The target is hydrogenase 2 maturation protease from Eubacteriales.

Target sequence: MEKVTVLGIGNLLLKDDGIGIHVIDHLKELEYDSNYNVELIDGGTCILDLLDVFMQNERIIVLDSIKGGHEPGTIYKLTPEELGTYIKSTTSLHDVQVLDILRDAKYLGFDPEVVIIGIEPEEITFDLELSPMIKGTIPKIIDVINEELNIEIA

Starting binder sequence: SKITKEEYEEYLKNYHRLAREFVKIVKKYELKEELLGLGFSQEETNEILDEMFRAYARSKGLKFLEEQ

This is the structural model for those sequences.
């Protein structure tokens, strides 16, 4: 298994916008960074300070909340190019910042393989807890991550 | 200069603690409901509360990384 960096981003204070951070916490509890060749990063809202992550790693999975216009709990698996064309009129600040950082890294000579795993939120309001529906999607999100990592789970 | 992994983890721990404290204040005083009742949108309310959180956290000594 090649090394993969899993980066969770989002605003933990805005309920389902924090899904990427919550998934990182789950993966840490499952000891993915001990059991697999995986690095787990809680990026929070510090996206613009994360250029080093995109310059120093060859394969990155980004976990984020994405308002793609489908029902809550929908899981997206997108390349950066697909992200840029998919959510033009509903682009969140997080998505724009990810695209900006990737452009900057590429300008500096770095072209990591990036996959964005996005989750459609149910509710964006000031609260630390995921909605029950979005919390319930975490096992499916981890299944998608396992597919990207080529991990066969019994 | 760069922050160490251990310093970043300590930052996150403090951020999360202050976030939990602030969310309790928001709920206790129904600040979301008051702002919405004043006619702010959900998005505007979220932005106002985030700025209030940042002021609260700074008053408790947190130095936000994105502001360095």
């Amino acid at each position: 298994m090649e090394k993969v960096t899993v980066l969770g981003i989002g605003n933990l204070l805005l309920k389902d916008d924090g899904i990427g951070i919550h998934v990182i916490d789950h993966l840490k509890e499952l000891e993915y960074d001990s059991n697999y060749n995986v690095e787990l990063i809680d990026g929070g809202t510090c996206i613009l300070d994360l250029l080093d992550v995109f310059m120093q790693n060859e394969r990155i999975i980004v976990l984020d909340s994405i308002k793609g216009g489908h029902e809550p709990g929908t899981i997206y698996k997108l390349t950066p190019e697909e992200l840029g064309t998919y959510i033009k009129s509903t682009t969140s600040l997080h998505d724009v910042q990810v695209l900006d950082i990737l452009r900057d890294a590429k300008y500096l000579g770095f072209d990591p393989e990036v996959v964005i795993i996005g989750i459609e939120p149910e509710e964006i309001t000031f609260d630390l807890e995921l909605s029950p529906m979005i919390k319930g999607t975490i096992p499916k999100i981890i299944d998608v991550i396992n597919e990207e990592l080529n991990i066969e789970i019994a | 200069s760069k922050i160490t992994k251990e310093e970043y983890e300590e930052y996150l721990k403090n951020y999360h603690r202050l976030a939990r404290e602030f969310v309790k204040i928001v709920k206790k005083y129904e600040l979301k409901e008051e702002l919405l009742g004043l006619g702010f949108s959900q998005e505007e309310t979220n932005e106002i509360l985030d700025e209030m959180f940042r002021a609260y956290a700074r008053s408790k000594g947190l130095k936000f990384l994105e502001e360095q």

All structures here are predictions, and whether a change strengthens, weakens or maintains binding is likewise computed, not measured.

## Position 65

Changing binder leucine 65 to tryptophan scores about level with the starting design, which remains the incumbent. Leu65 lies in a loop against target Cys46. The larger tryptophan also reaches target Ile47, Leu48 and Asp49, and its backbone hydrogen-bonds to that of Cys46. A broader footprint, then, need not improve predicted binding.

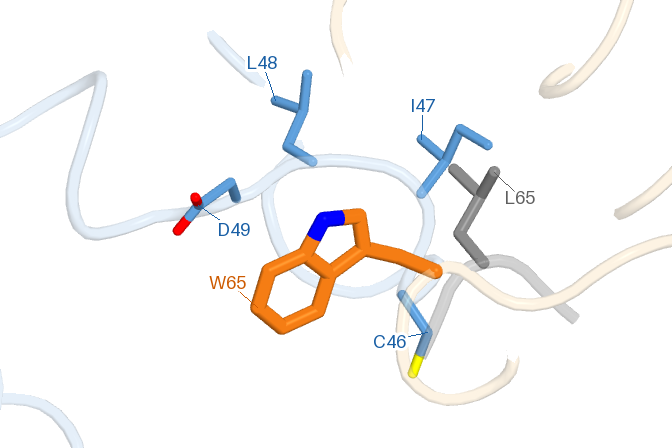
Leucine 65 to tryptophan beside target Cys46, Ile47, Leu48 and Asp49, with the old side chain gray, the new one orange and target residues blue. Only one of the repeated predictions is pictured each time, with dashes for its possible hydrogen bonds; the text goes by what most predictions agree on, which may be fewer bonds.

## Position 8

The mutant with tyrosine 8 to serine scores below the incumbent and is dropped. From the binder's first helix, Tyr8 hydrogen-bonds to the backbone of target Asp42, whereas serine makes no stable contact. Serine also has a hydroxyl, but probably cannot reach far enough, and new contacts elsewhere do not compensate.

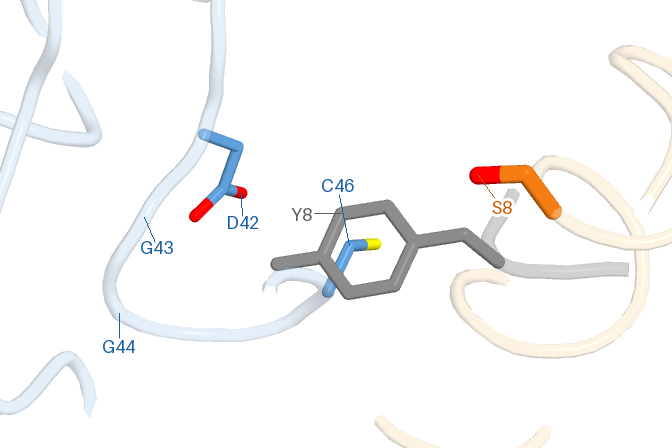
Tyrosine 8 to serine, with target Asp42, Gly43, Gly44 and Cys46.

## Positions 46 and 49

Together, asparagine 46 to methionine and leucine 49 to isoleucine score far below the incumbent. In the binder's third helix, Asn46 rests against target Leu14 and hydrogen-bonds to the Ile124 backbone, while Leu49 meets target Phe126. The rejected mutant cannot be placed reliably on the target. Methionine lacks the amide and isoleucine branches closer to the backbone, so either could be responsible.

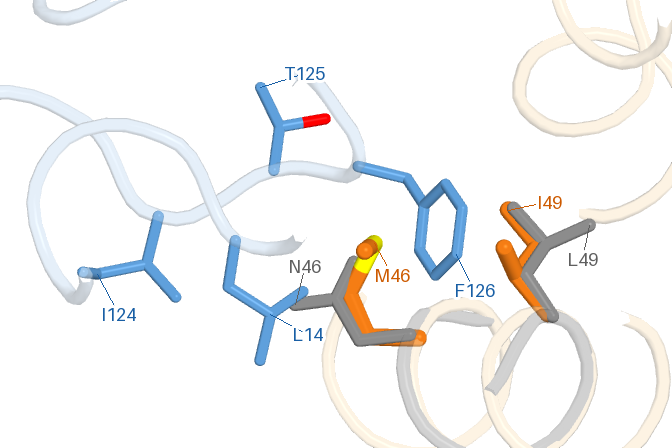
Asparagine 46 to methionine and leucine 49 to isoleucine, overlaid on the earlier pose, with target Leu14, Ile124, Thr125 and Phe126.

## Position 22

Substituting phenylalanine 22 to glutamate scores far below the incumbent, which stays. Phe22, in the binder's first helix, lies against target Phe126; with glutamate, no dependable binding arrangement emerges. The likely cause is that a charge is costly to bury against a hydrophobic ring.

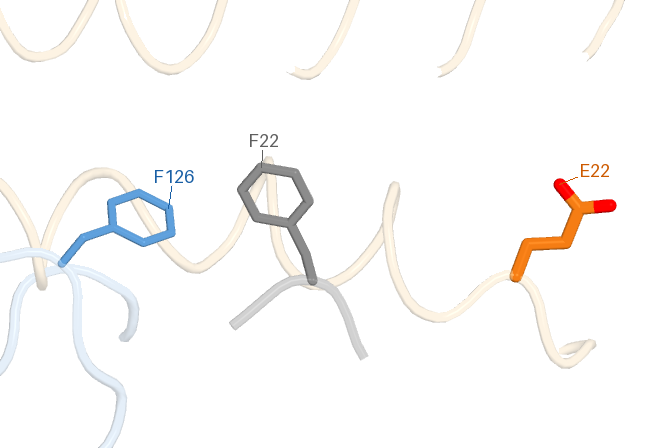
Phenylalanine 22 to glutamate, overlaid on the earlier pose, with target Phe126.

## Positions 32 and 66

A mutant combining lysine 32 to threonine with glutamate 66 to aspartate scores above the incumbent and replaces it. Lys32, in the binder's second helix, hydrogen-bonds to target Thr125 and the Phe126 backbone, but threonine only grazes Phe126. In the binder's tail, Glu66 merely brushes the target, while the shorter aspartate settles against target Ile47. Binder Ala19 gains contact with target Leu128, and binder Gln42 loses its hydrogen bond to Thr125. Neither substitution can be credited alone, but those hydrogen bonds are evidently dispensable here.

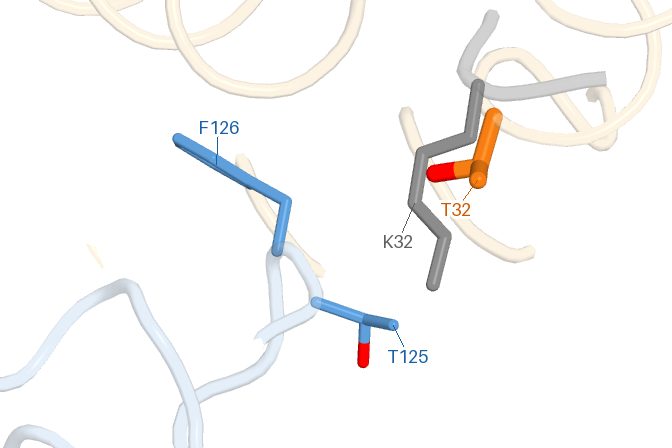
Lysine 32 to threonine, with target Thr125 and Phe126.

## Positions 11 and 46

With tyrosine 11 to asparagine and asparagine 46 to isoleucine, the mutant scores far below the incumbent and is discarded. Binder Tyr11 has no persistent target contact, and its replacement only skims target Ile47. Ile46 still meets target Leu14 but loses the hydrogen bond to the Ile124 backbone. Both hydrophobic replacements of Asn46 accompany large drops, suggesting that its amide matters, although neither is tested alone.

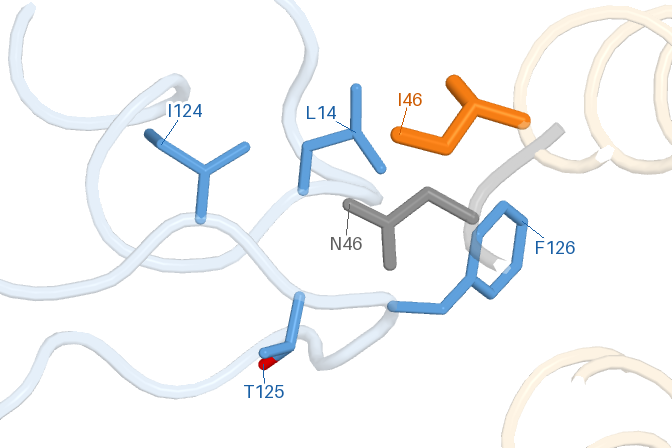
Asparagine 46 to isoleucine, with target Leu14, Ile124, Thr125 and Phe126.

## Position 26

Valine 26 to tyrosine scores below the incumbent, so valine is retained. Both residues contact target Phe126 from the binder's first helix, and tyrosine adds a hydrogen bond to its backbone. However, binder Val23 loses Phe126 and binder Ala19 loses target Leu128. The bulky ring may push its neighbors off the target, costing more than the new bond supplies.

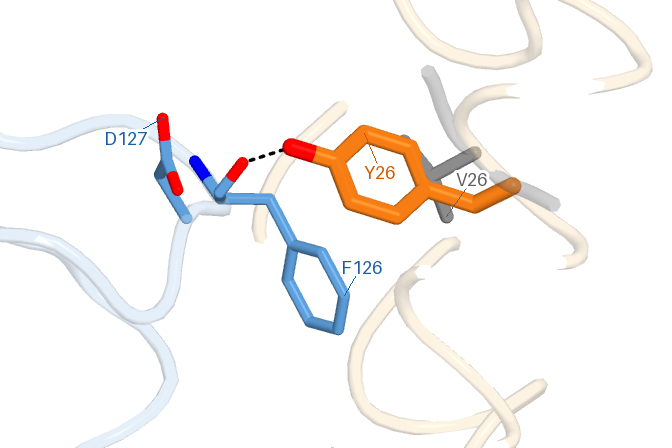
Valine 26 to tyrosine, with target Phe126 and Asp127.

## Positions 22 and 49

Pairing phenylalanine 22 to tyrosine with leucine 49 to methionine scores below the incumbent, and neither is kept. Both new side chains still touch target Phe126, yet binder Val23 and Ala19 again lose their respective contacts with Phe126 and target Leu128. This cluster seems sensitive to shape, though the added hydroxyl and the more flexible methionine cannot be judged separately.

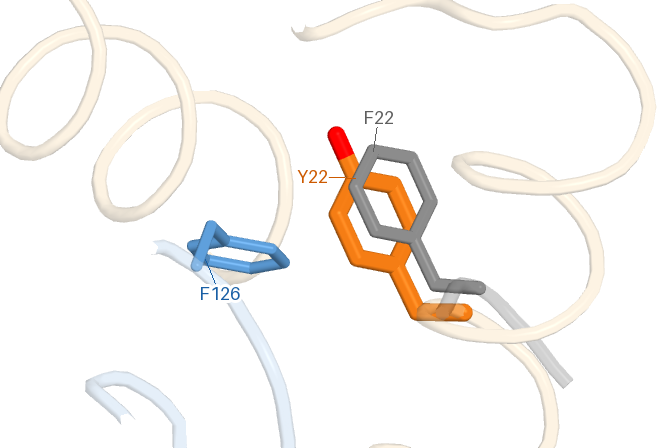
Phenylalanine 22 to tyrosine, with target Phe126.

## Positions 12 and 66

Leucine 12 to phenylalanine, combined with aspartate 66 to glutamate, scores far below the incumbent and is set aside. Binder Leu12, in the first helix, lies against target Asp42; phenylalanine instead meets target Gly43 and Gly44. Glu66 gives up the contact with target Ile47 and only brushes Cys46. Binder Tyr8 also loses its hydrogen bond to the Asp42 backbone, suggesting that this region has shifted.

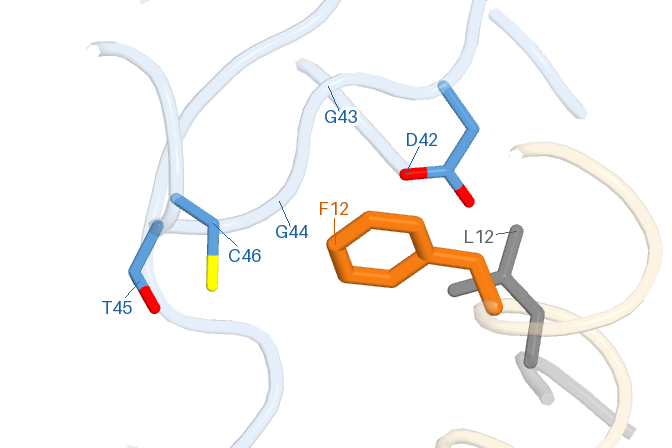
Leucine 12 to phenylalanine, with target Asp42, Gly43, Gly44, Thr45 and Cys46.

## Position 12

On its own, leucine 12 to phenylalanine scores below the incumbent, which is unchanged. The ring contacts target Asp42 just as leucine does, so the contacts do not explain the drop. The steeper fall of the previous mutant suggests that binder position 66 suits aspartate better than glutamate, at least alongside Phe12.

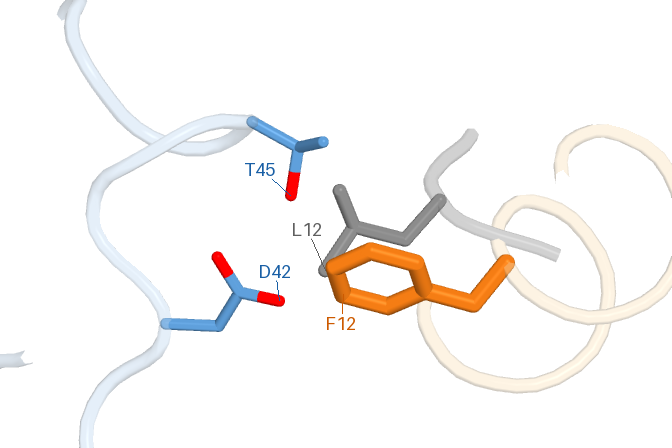
Leucine 12 to phenylalanine, with target Asp42 and Thr45.

## Position 42

The glutamine 42 to arginine mutant scores below the incumbent and is not adopted. Gln42, in the binder's third helix, rests on target Thr125, and arginine adds a hydrogen bond to it. Meanwhile, binder Asn46 loses its bond to the target Ile124 backbone, and binder Ala19 loses target Leu13. The longer side chain may displace contacts worth more than its own.

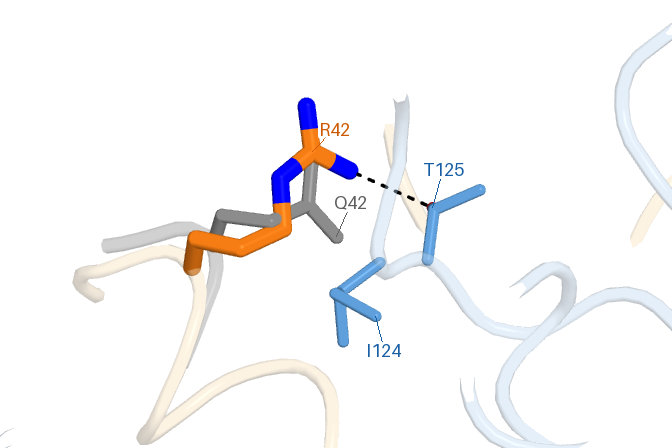
Glutamine 42 to arginine, with target Ile124 and Thr125.

## Position 1

Serine 1 to asparagine scores on a par with the incumbent, so serine stays. The backbone of binder Ser1 hydrogen-bonds to target Asp52, whereas asparagine holds no lasting contact. A bond at a presumably mobile chain end appears to contribute little.

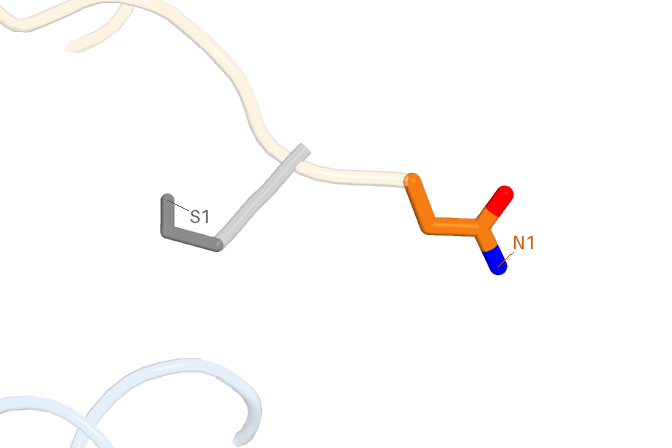
Serine 1 to asparagine, with the old binder overlaid on the new pose and no target residue close enough to draw.

## Position 50

Changing aspartate 50 to leucine scores above the incumbent, and this mutant takes over. Asp50, in the binder's third helix, only skirts target Asn11, Leu13 and Phe126. Leucine nestles against target Leu13, Leu14 and Phe126. The gain plausibly comes from removing a charge beside a hydrophobic patch and covering that patch with a matching side chain.

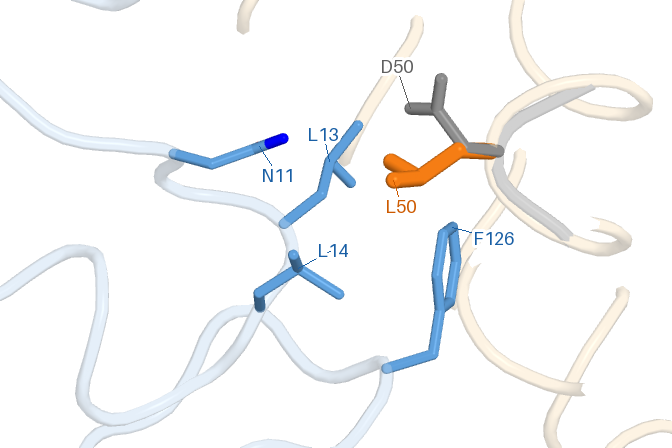
Aspartate 50 to leucine, with target Asn11, Leu13, Leu14 and Phe126.

## Position 13

Lysine 13 to arginine scores about even with the incumbent and is not carried forward. Neither side chain engages the target consistently from this spot in the binder's first helix. Both are positive, so the substitution probably alters little that the target encounters.

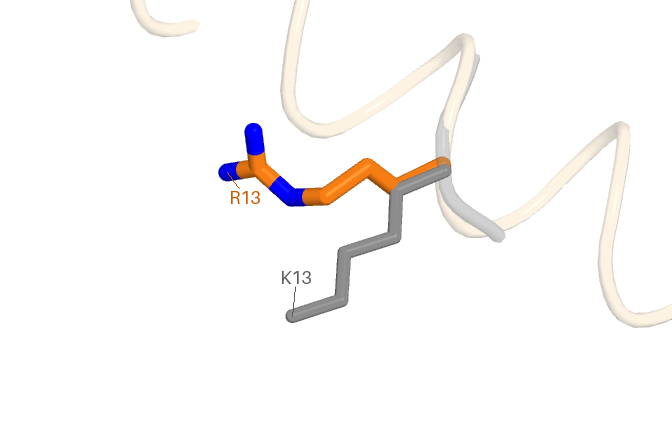
Lysine 13 to arginine, with no target residue close enough to draw.

## Positions 1 and 27

Combining serine 1 to asparagine with lysine 27 to asparagine scores far below the incumbent, which stands. Binder Ser1 now only grazes target Asp49, but Lys27, in the first helix, forms a salt bridge with target Asp127. Neither asparagine keeps a stable contact. Because the position 1 substitution was neutral on an earlier incumbent, the lost salt bridge is the likelier cause.

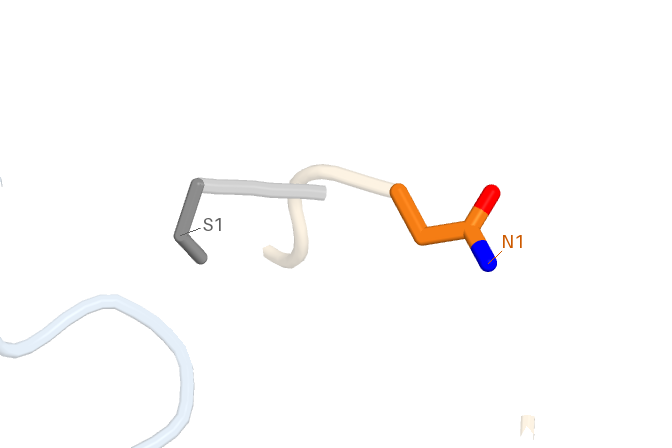
Serine 1 to asparagine, with the old binder overlaid on the new pose and no target residue near enough to show.

## Position 16

Histidine 16 to arginine scores above the incumbent and succeeds it. His16, in the binder's first helix, lies against target Leu12. Arginine preserves that contact and adds salt bridges to target Asp25 and Asp42, while binder Lys2 gains one to target Asp52. Longer and more reliably charged than histidine, arginine seems well suited to reaching these acids.

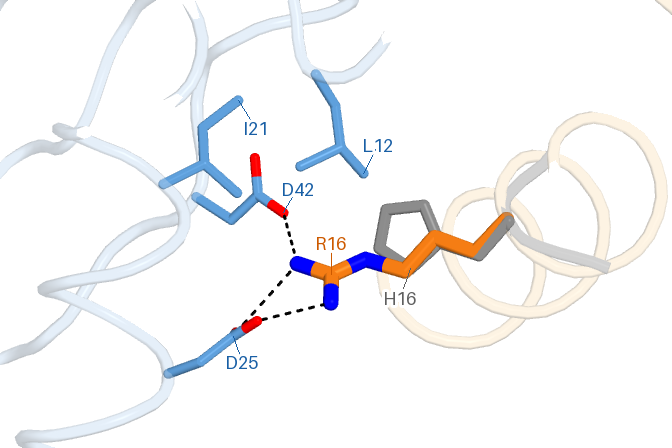
Histidine 16 to arginine, with target Leu12, Ile21, Asp25 and Asp42.

## What the predictions favor

The best design carries lysine 32 to threonine, glutamate 66 to aspartate, aspartate 50 to leucine and histidine 16 to arginine. It scores far above the starting design, with a confidently predicted interface.

Final binder sequence: SKITKEEYEEYLKNYRRLAREFVKIVKKYELTEELLGLGFSQEETNEILLEMFRAYARSKGLKFLDEQ

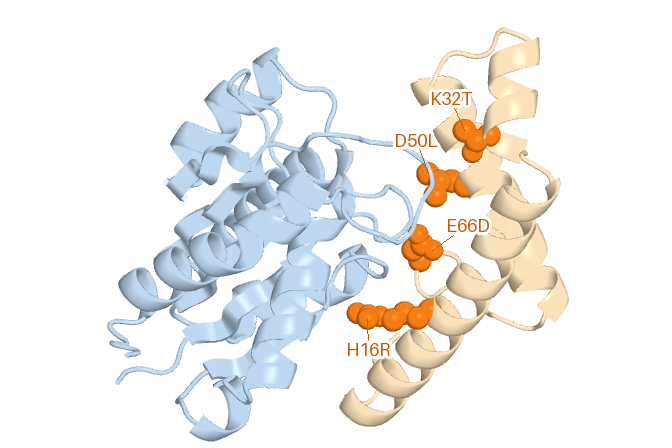
The final complex, with the target pale blue, the binder pale orange and side chains that differ from the start as orange spheres.

The predictions favor close hydrophobic cover of target Phe126, Leu13, Leu14 and Leu128. Binder Phe22, Val23, Val26, Leu49 and Leu50 surround Phe126, while Ala19 and Phe53 help cover Leu13. Charge is disfavored at binder positions 22 and 50, as is a bulky tyrosine at 26.

Around that patch, the modelled interface favors positive side chains that reach target acids: Arg16 for Asp25 and Asp42, and probably Lys27 for Asp127. It also favors bonds to the target backbone, from Tyr8 to Asp42 and apparently from Asn46 to Ile124. Leucine is preferred to phenylalanine at binder position 12, and Thr32 with Asp66 is favored as a pair. Avoid enlarging a side chain just to add a hydrogen bond: at binder positions 26 and 42, that comes with lost neighboring contacts and weaker predicted binding.